The starting design was a helical minibinder of 68 residues, modelled against an ADP-ribosyl-(dinitrogen reductase) hydrolase from an unclassified Psychrobacter. The target sequence may represent a single domain of that protein. All structures and changes in binding described here came from computational prediction, and none was measured at the bench.

Target sequence: MCDKEEKTSGSKYYFSDDVLEKLKDKHDVTEQEVKQCFNNLSTRTLVETREKHKTSPDTRWFIAETRTGRQLKVCFMLISRKIHIKTAYEPNAKERAVYNKFTNNS

Starting binder sequence: QRLSYEAIIEILERIVEKTGNRELRSFYDEFRAAVSSGDEDIREHMAAFYAYANAEGIEEIAEVMQRA

Predicted structure:
């Protein structure tokens, strides 16, 4: 099986080494699961507005399902026409309620 | 009823031009090129374009992309 996917310079996704390690070791989340969530993005993303977490550019987040139905909160930034992944993990009930409240127009 | 990528592109071209947003245009041009060439990475280009349009609050694009 060819493994040339590890050196794709044209990918629209960027995962730093630190993020890949955190996703695997802390959250048990794969790159594929994150990408699947973006493919299932059907509503709005929200800006992280808390002062302690403010970034430039803004960090945005959303909740969506992977292909297997696993629900993930995905946090990302848009830099140089790429999606820079910050983190992804299973949301708690409060995070789900916040997301539903602010995106229920869909 | 879902629209084809080609139908969506006809709608999106007008919206993108109306906004005058150069970065949105850059994302869109890459997405459109991927559709025209039958690129295997159409979904990644669409995801990046939609994520940017979403971040800029362009509701017309959100409505169109819901039909993809």
């Amino acid at each position: 099986m060819c493994d040339k996917e590890e050196k794709t310079s044209g990918s629209k996704y960027y995962f730093s080494d630190d993020v890949l390690e955190k996703l695997k070791d802390k959250h048990d989340v794969t790159e594929q699961e994150v990408k699947q969530c973006f493919n299932n993005l059907s509503t709005r993303t929200l800006v992280e507005t808390r002062e302690k977490h403010k970034t430039s550019p803004d960090t945005r987040w959303f909740i969506a399902e992977t292909r297997t139905g696993r629900q993930l909160k995905v946090c990302f930034m848009l830099i140089s026409r790429k999606i820079h992944i910050k983190t992804a993990y299973e949301p708690n009930a409060k995070e789900r309620a916040v997301y539903n409240k602010f995106t229920n127009n869909s | 009823q879902r629209l084809s990528y080609e139908a969506i592109i006809e709608i999106l071209e007008r919206i993108v031009e109306k906004t005058g947003n150069r970065e949105l245009r850059s994302f869109y041009d890459e997405f459109r090129a991927a559709v025209s060439s039958g690129d295997e990475d159409i979904r990644e280009h669409m995801a990046a374009f939609y994520a940017y349009a979403n971040a800029e609050g362009i509701e017309e694009i959100a409505e169109v992309m819901q039909r993809a």

The binder laid its third helix across the target. At one end of that helix, E44 and H45 met the target loop containing S11, K12 and Y13. Further along, A48, A51 and Y52 rested on a hydrophobic strand surface formed by the target's F76, L78 and I83, while N54 hydrogen-bonded to the target loop running from L41 to T45. The binder's fourth helix also reached this loop, and its second helix faced the target's K12 and R81. Each new design was made from the running best and compared with it.

The first design replaced S with D at position 26, in the binder's second helix, where the serine had only grazed the target's R81. Computed binding was essentially unchanged, and the starting design remained the running best. The aspartate lay against R81 and formed a salt bridge with it, while the binder's E59 stopped packing on the target's R44. An exposed ion pair competes with water, which may explain why this one added so little.

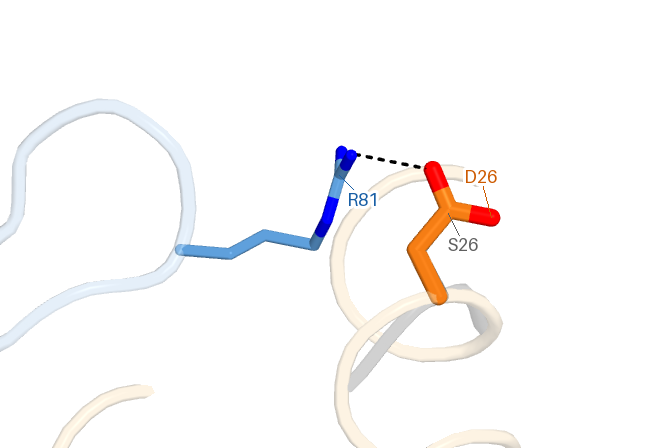
S to D at position 26 is shown with the target's R81, with the old side chain in gray, the new one in orange and the target in blue. Throughout, dashed lines are the polar contacts of just the one model drawn; a bond that most other predictions lack is treated as absent in the text.

In the fourth helix, E was changed to Q at position 59. The glutamate had packed against the target's R44 and made a salt bridge to it. This design scored about level with the running best and was not kept. Glutamine, similar in size but uncharged, held no lasting contact with the target, so the salt bridge appeared to be dispensable.

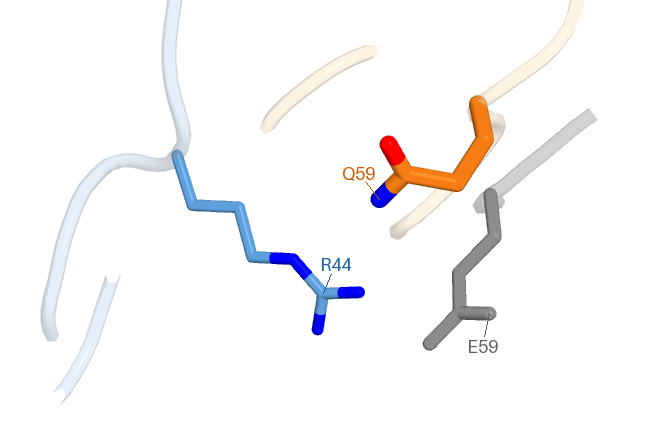
E to Q at position 59 is shown with the target's R44.

Another design put a branched hydrocarbon in place of that acidic partner of the target's R44, with E to I at position 59. Predicted affinity again stayed about the same, as did the running best. The isoleucine only brushed R44. Since a polar and a hydrophobic replacement were both tolerated, this position probably contributed little to the interface.

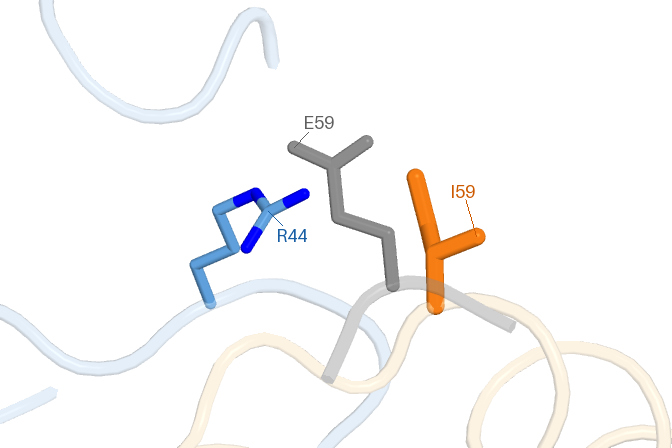
E to I at position 59 is shown with the target's R44.

Next came H to R at position 45, where the binder's histidine had rested on the target's K12. The design underperformed in silico and was set aside. Arginine still packed on K12 and added a hydrogen bond to the backbone of the target's G10, and the binder's S26 gained one to the target's R81. However, the binder's E30 lost its salt bridge to R81, and E59 no longer packed on the target's R44. A positive charge beside K12 may have disturbed the surrounding ion pairs by more than the new bonds repaid.

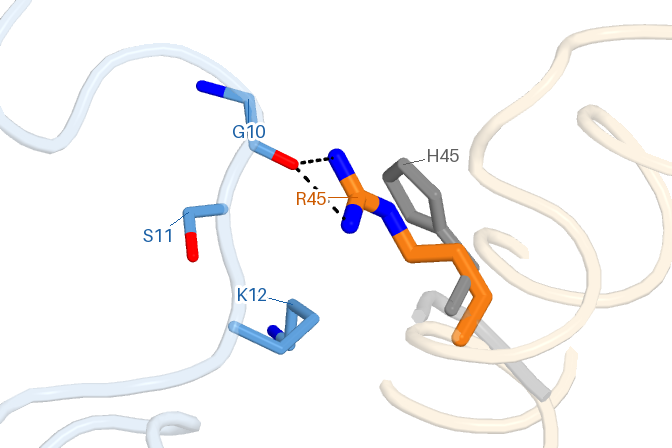
H to R at position 45 is shown with the target's G10, S11 and K12.

Two replacements were then combined in the second helix, S to Y at position 26 and E to L at position 30. The serine had been at the fringe of the target's R81, whereas the glutamate had formed salt bridges with both K12 and R81. Computed binding went down sharply, and the pair was dropped. The model could not place this binder reliably, leaving no contacts to interpret. Removing the acid between two positive side chains was a plausible cause, although the bulky tyrosine could also have contributed.

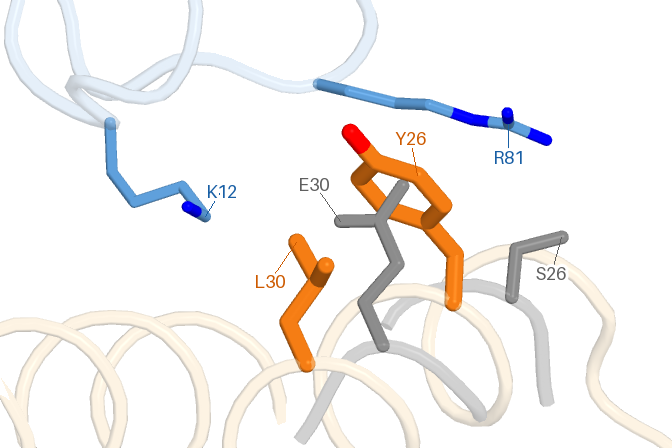
S to Y at position 26 and E to L at position 30 are shown with the target's K12 and R81.

The following design changed A to L at position 62, a fourth-helix site where alanine had made no consistent contact with the target. It outperformed the starting design in silico and became the running best. The leucine packed against the target's R44, while the binder's E59 gave up its own packing there. Arginine has a hydrocarbon stem beneath its charged tip, and leucine probably offered it a nonpolar surface that alanine was too short to provide.

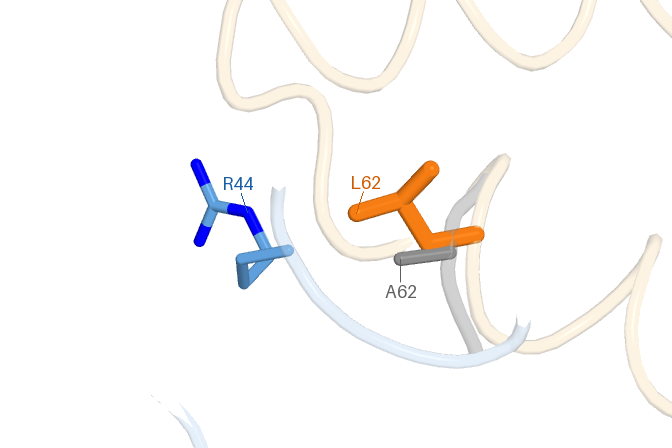
A to L at position 62 is shown with the target's R44.

With L62 in place, R to P at position 43 was paired with H to R at position 45. The binder's R43 had lightly touched the target's N39, and H45 had lain against the target's K12. This design scored far below the running best and was discarded. Proline remained at the edge of N39, and the new arginine again reached K12 and the backbone of G10. The binder's Y50 gained contact with the target's S42, but E44 lost its salt bridge to the target's K35 and A51 came away from the target's L78. R45 had already been unfavorable alone, and proline may have added strain to the third helix, though its share was not isolated.

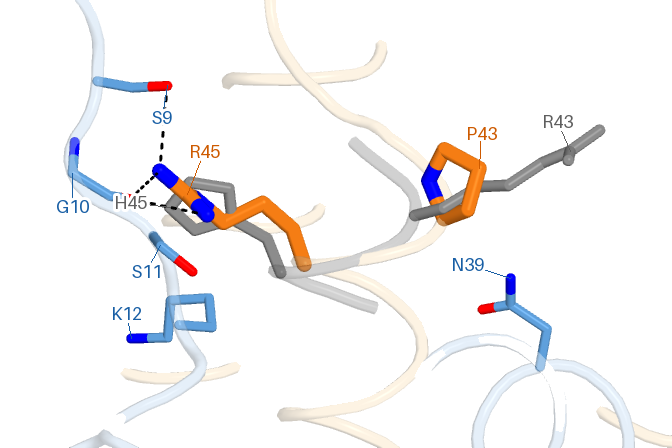
R to P at position 43 and H to R at position 45 are shown with the target's S9, G10, S11, K12 and N39.

Two side chains were shortened together, F to A at position 27 and N to S at position 54. The phenylalanine had packed on the target's R81. The asparagine had nestled against the target's R44 and T45, hydrogen-bonding to the backbone of T43 and T45 and to the T45 side chain. Predicted affinity was lower, and neither replacement was retained. Alanine hardly reached R81, and serine made only glancing contact with the target's loop and R60. The binder's Y50 and Y52 found new hydrogen bonds to the target backbone at T43 and R81, respectively, but these apparently did not compensate. Either shortening could have caused the decline.

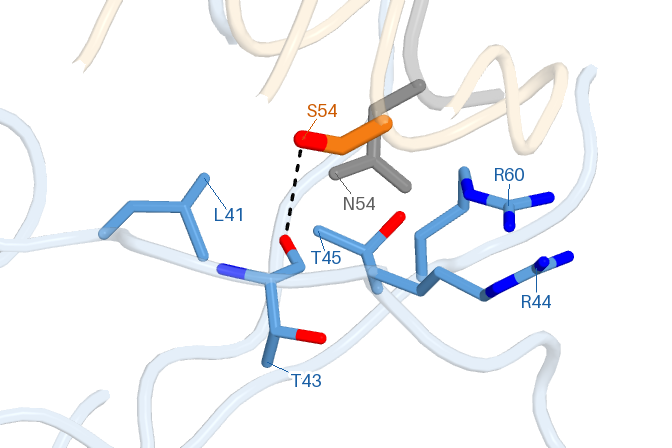
N to S at position 54 is shown with the target's L41, T43, R44, T45 and R60.

A single replacement followed, E to Y at position 44. This binder glutamate had hydrogen-bonded to the target's S11 and the backbone of K12, packed on K12 and Y13, and formed a salt bridge with K35. The design underperformed by a wide margin in silico, so E44 stayed. Tyrosine lay against the target's K35 and N39 and kept none of the glutamate's bonds. The binder's E23 and S26 picked up contacts with the target's R81 and K12, but its E30 lost the salt bridge to R81, H45 left K12 and A48 left I83. A large neutral ring seemed unable to stand in for the carboxylate, and the effect spread across the interface.

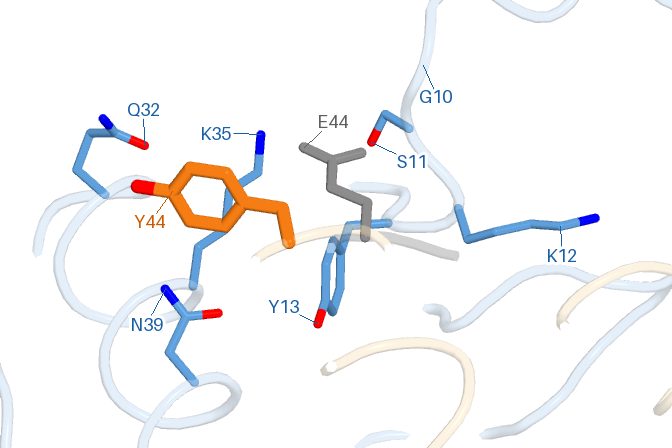
E to Y at position 44 is shown with the target's G10, S11, K12, Y13, Q32, K35 and N39.

The next design carried Y to L at position 52 and Q to E at position 66. The tyrosine had sat on the target's L78, and the glutamine had hydrogen-bonded to the backbone of the target's S42. Predicted affinity was much lower, and the running best stood. Leucine still packed on L78, but glutamate only skimmed S42, and the binder's E44 lost its hydrogen bond to the target's S11. Leucine may have covered the strand surface less well than a ring, or the added negative charge may have been unwelcome. This design could not separate the two.

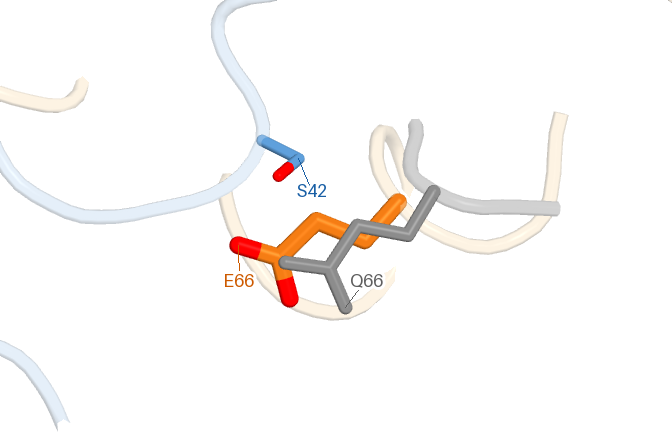
Q to E at position 66 is shown with the target's S42.

Another design tested E to N at position 44, exchanging the residue that linked the target's S11, K12, Y13 and K35. It scored far below the running best and was not adopted. No trustworthy binding arrangement emerged. Asparagine can form hydrogen bonds, but it is shorter than glutamate and neutral, so polarity alone did not appear to satisfy this site.

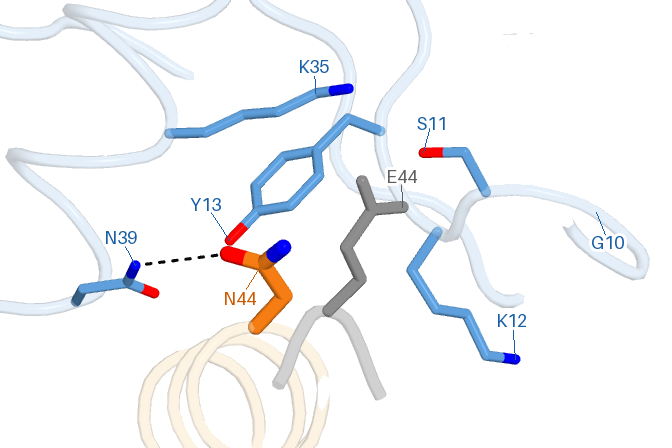
E to N at position 44 is shown with the target's G10, S11, K12, Y13, K35 and N39.

Further along the third helix, A was replaced by P at position 55, where the alanine had packed on the target's R60. Computed binding went down steeply, and alanine was retained. The binder's placement was too uncertain for its contacts to be read. Proline lacks the backbone hydrogen needed for helical bonding, so it may have distorted the helix immediately beside N54.

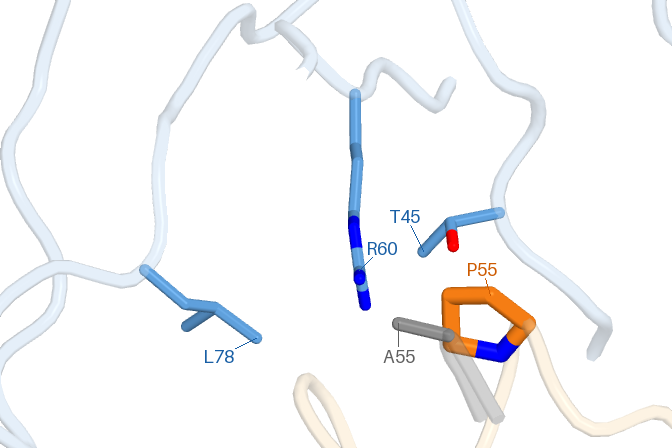
A to P at position 55 is shown with the target's T45, R60 and L78.

Y to F at position 52 was then combined with Q to R at position 66, again changing the residues that lay on the target's L78 and bonded to the backbone of its S42. This design scored above the running best and took its place, carrying both replacements forward with L62. Phenylalanine kept the packing on L78, while arginine touched S42 only lightly and lacked the former hydrogen bond. The contacts did not explain the gain. A ring without a hydroxyl may have suited the hydrophobic surface, but neither replacement was tested alone.

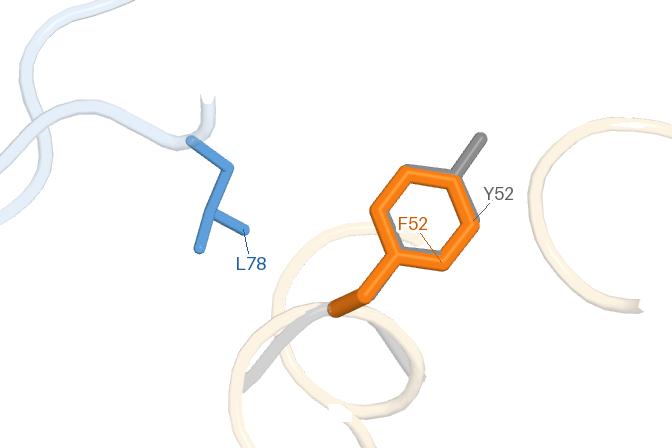
Y to F at position 52 is shown with the target's L78.

On this background, E was changed to R at position 44, reversing the charge of the side chain that bonded to the target's S11, K12 and K35. Predicted affinity was far lower, and the design was rejected. The model found no dependable fit. Arginine would probably have been repelled by the nearby lysines, and, like tyrosine and asparagine, it lacked the negative charge that this site appeared to need.

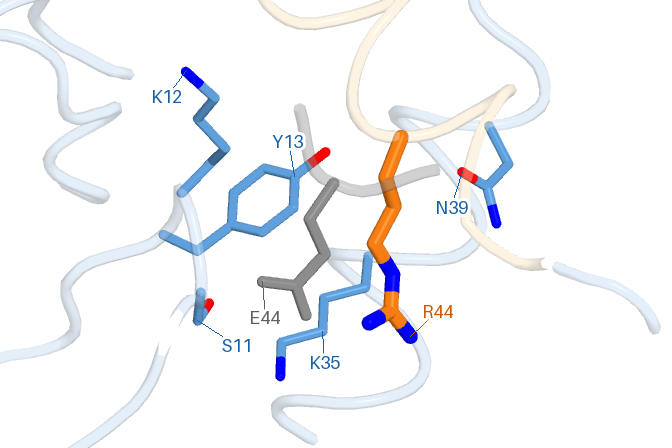
E to R at position 44 is shown with the target's S11, K12, Y13, K35 and N39.

A charge was also reversed in the second helix, with E to K at position 30. The glutamate had formed salt bridges with the target's K12 and R81 and packed against R81. This design heavily underperformed the running best in silico and was not kept. Its position on the target could not be predicted with confidence. Lysine would have put a positive charge between two others, and the result supported the idea that losing E30 had also hurt the earlier design containing L30.

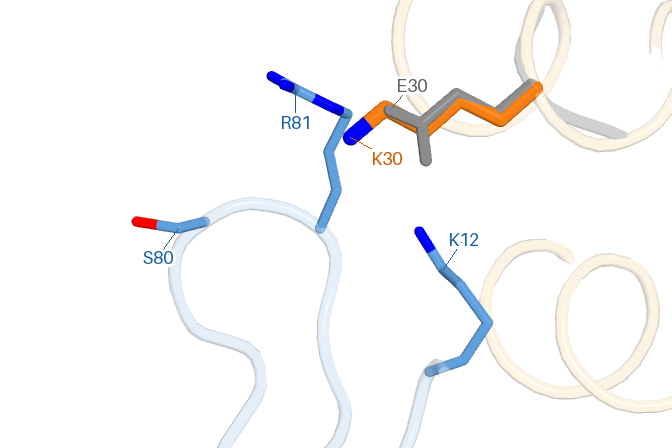
E to K at position 30, with the variant laid onto the earlier design's pose, is shown with the target's K12, S80 and R81.

The next replacement was Y to F at position 50, in the third helix, where tyrosine had leaned on the target's L41. Computed binding went up, making this the running best. Phenylalanine itself had no persistent contact with the target, and the gains appeared around it. The binder's M65 now packed on L41, L62 extended its contact to the target's T43, and A51 shifted from the target's L78 to F76. Removing the hydroxyl may have let the fourth helix settle closer to the target loop.

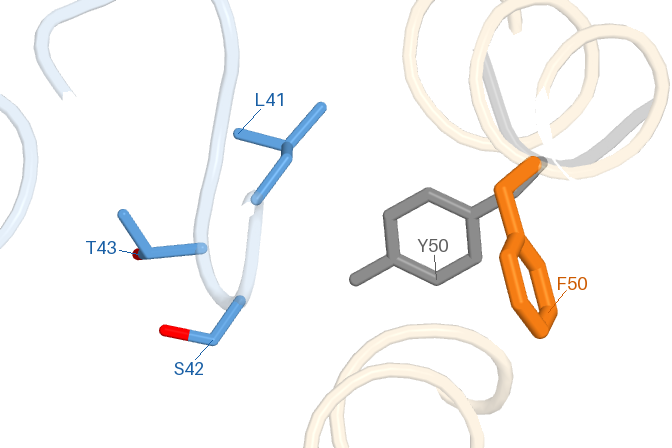
Y to F at position 50 is shown with the target's L41, S42 and T43.

A further design changed L to T at position 62, where the binder's leucine now lay against the target's T43 and R44. Predicted affinity was lower, so leucine stayed. Threonine lost that packing and only grazed the target's S42. Like the original alanine, it was probably too short to cover this part of the loop, and it is also less suited to a helix than leucine.

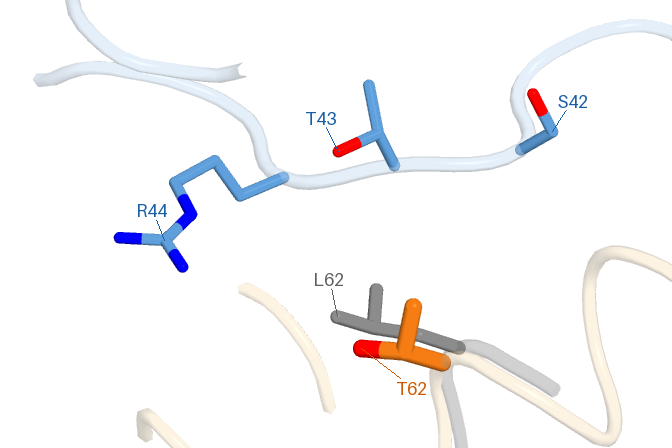
L to T at position 62 is shown with the target's S42, T43 and R44.

The best design overall carried four replacements: Y to F at position 50, Y to F at position 52, A to L at position 62 and Q to R at position 66. It scored far above the starting design, and its interface was predicted with confidence.

Final binder sequence: QRLSYEAIIEILERIVEKTGNRELRSFYDEFRAAVSSGDEDIREHMAAFFAFANAEGIEEILEVMRRA

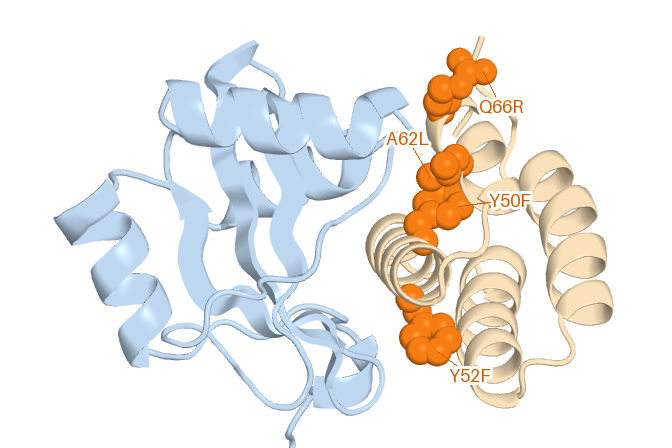
The whole final complex is shown with the target in pale blue, the binder in pale orange and the side chains that differ from the start as orange spheres.

For this target, the predictions favored glutamates at binder positions 44 and 30, the first joining the target's S11, K12, Y13 and K35 and the second bridging K12 and R81. They also favored an unbroken third helix, with alanines at 48, 51 and 55 lying against the target's strands and an aromatic ring at 52 over L78. F52 and R66 were supported only as a pair, as was keeping F27 on the target's R81 and N54 on its T43 to T45 loop. Along the target's L41 to R44, the predictions preferred nonpolar packing from leucine at 62 and methionine at 65, helped by phenylalanine at 50.

The exposed charges tested at binder positions 26 and 59 made little predicted difference. The changes to avoid were removing or reversing the charge at 30 or 44, placing arginine at 45 beside the target's K12, introducing proline into the third helix, combining L52 with E66, and shortening the side chain at 62.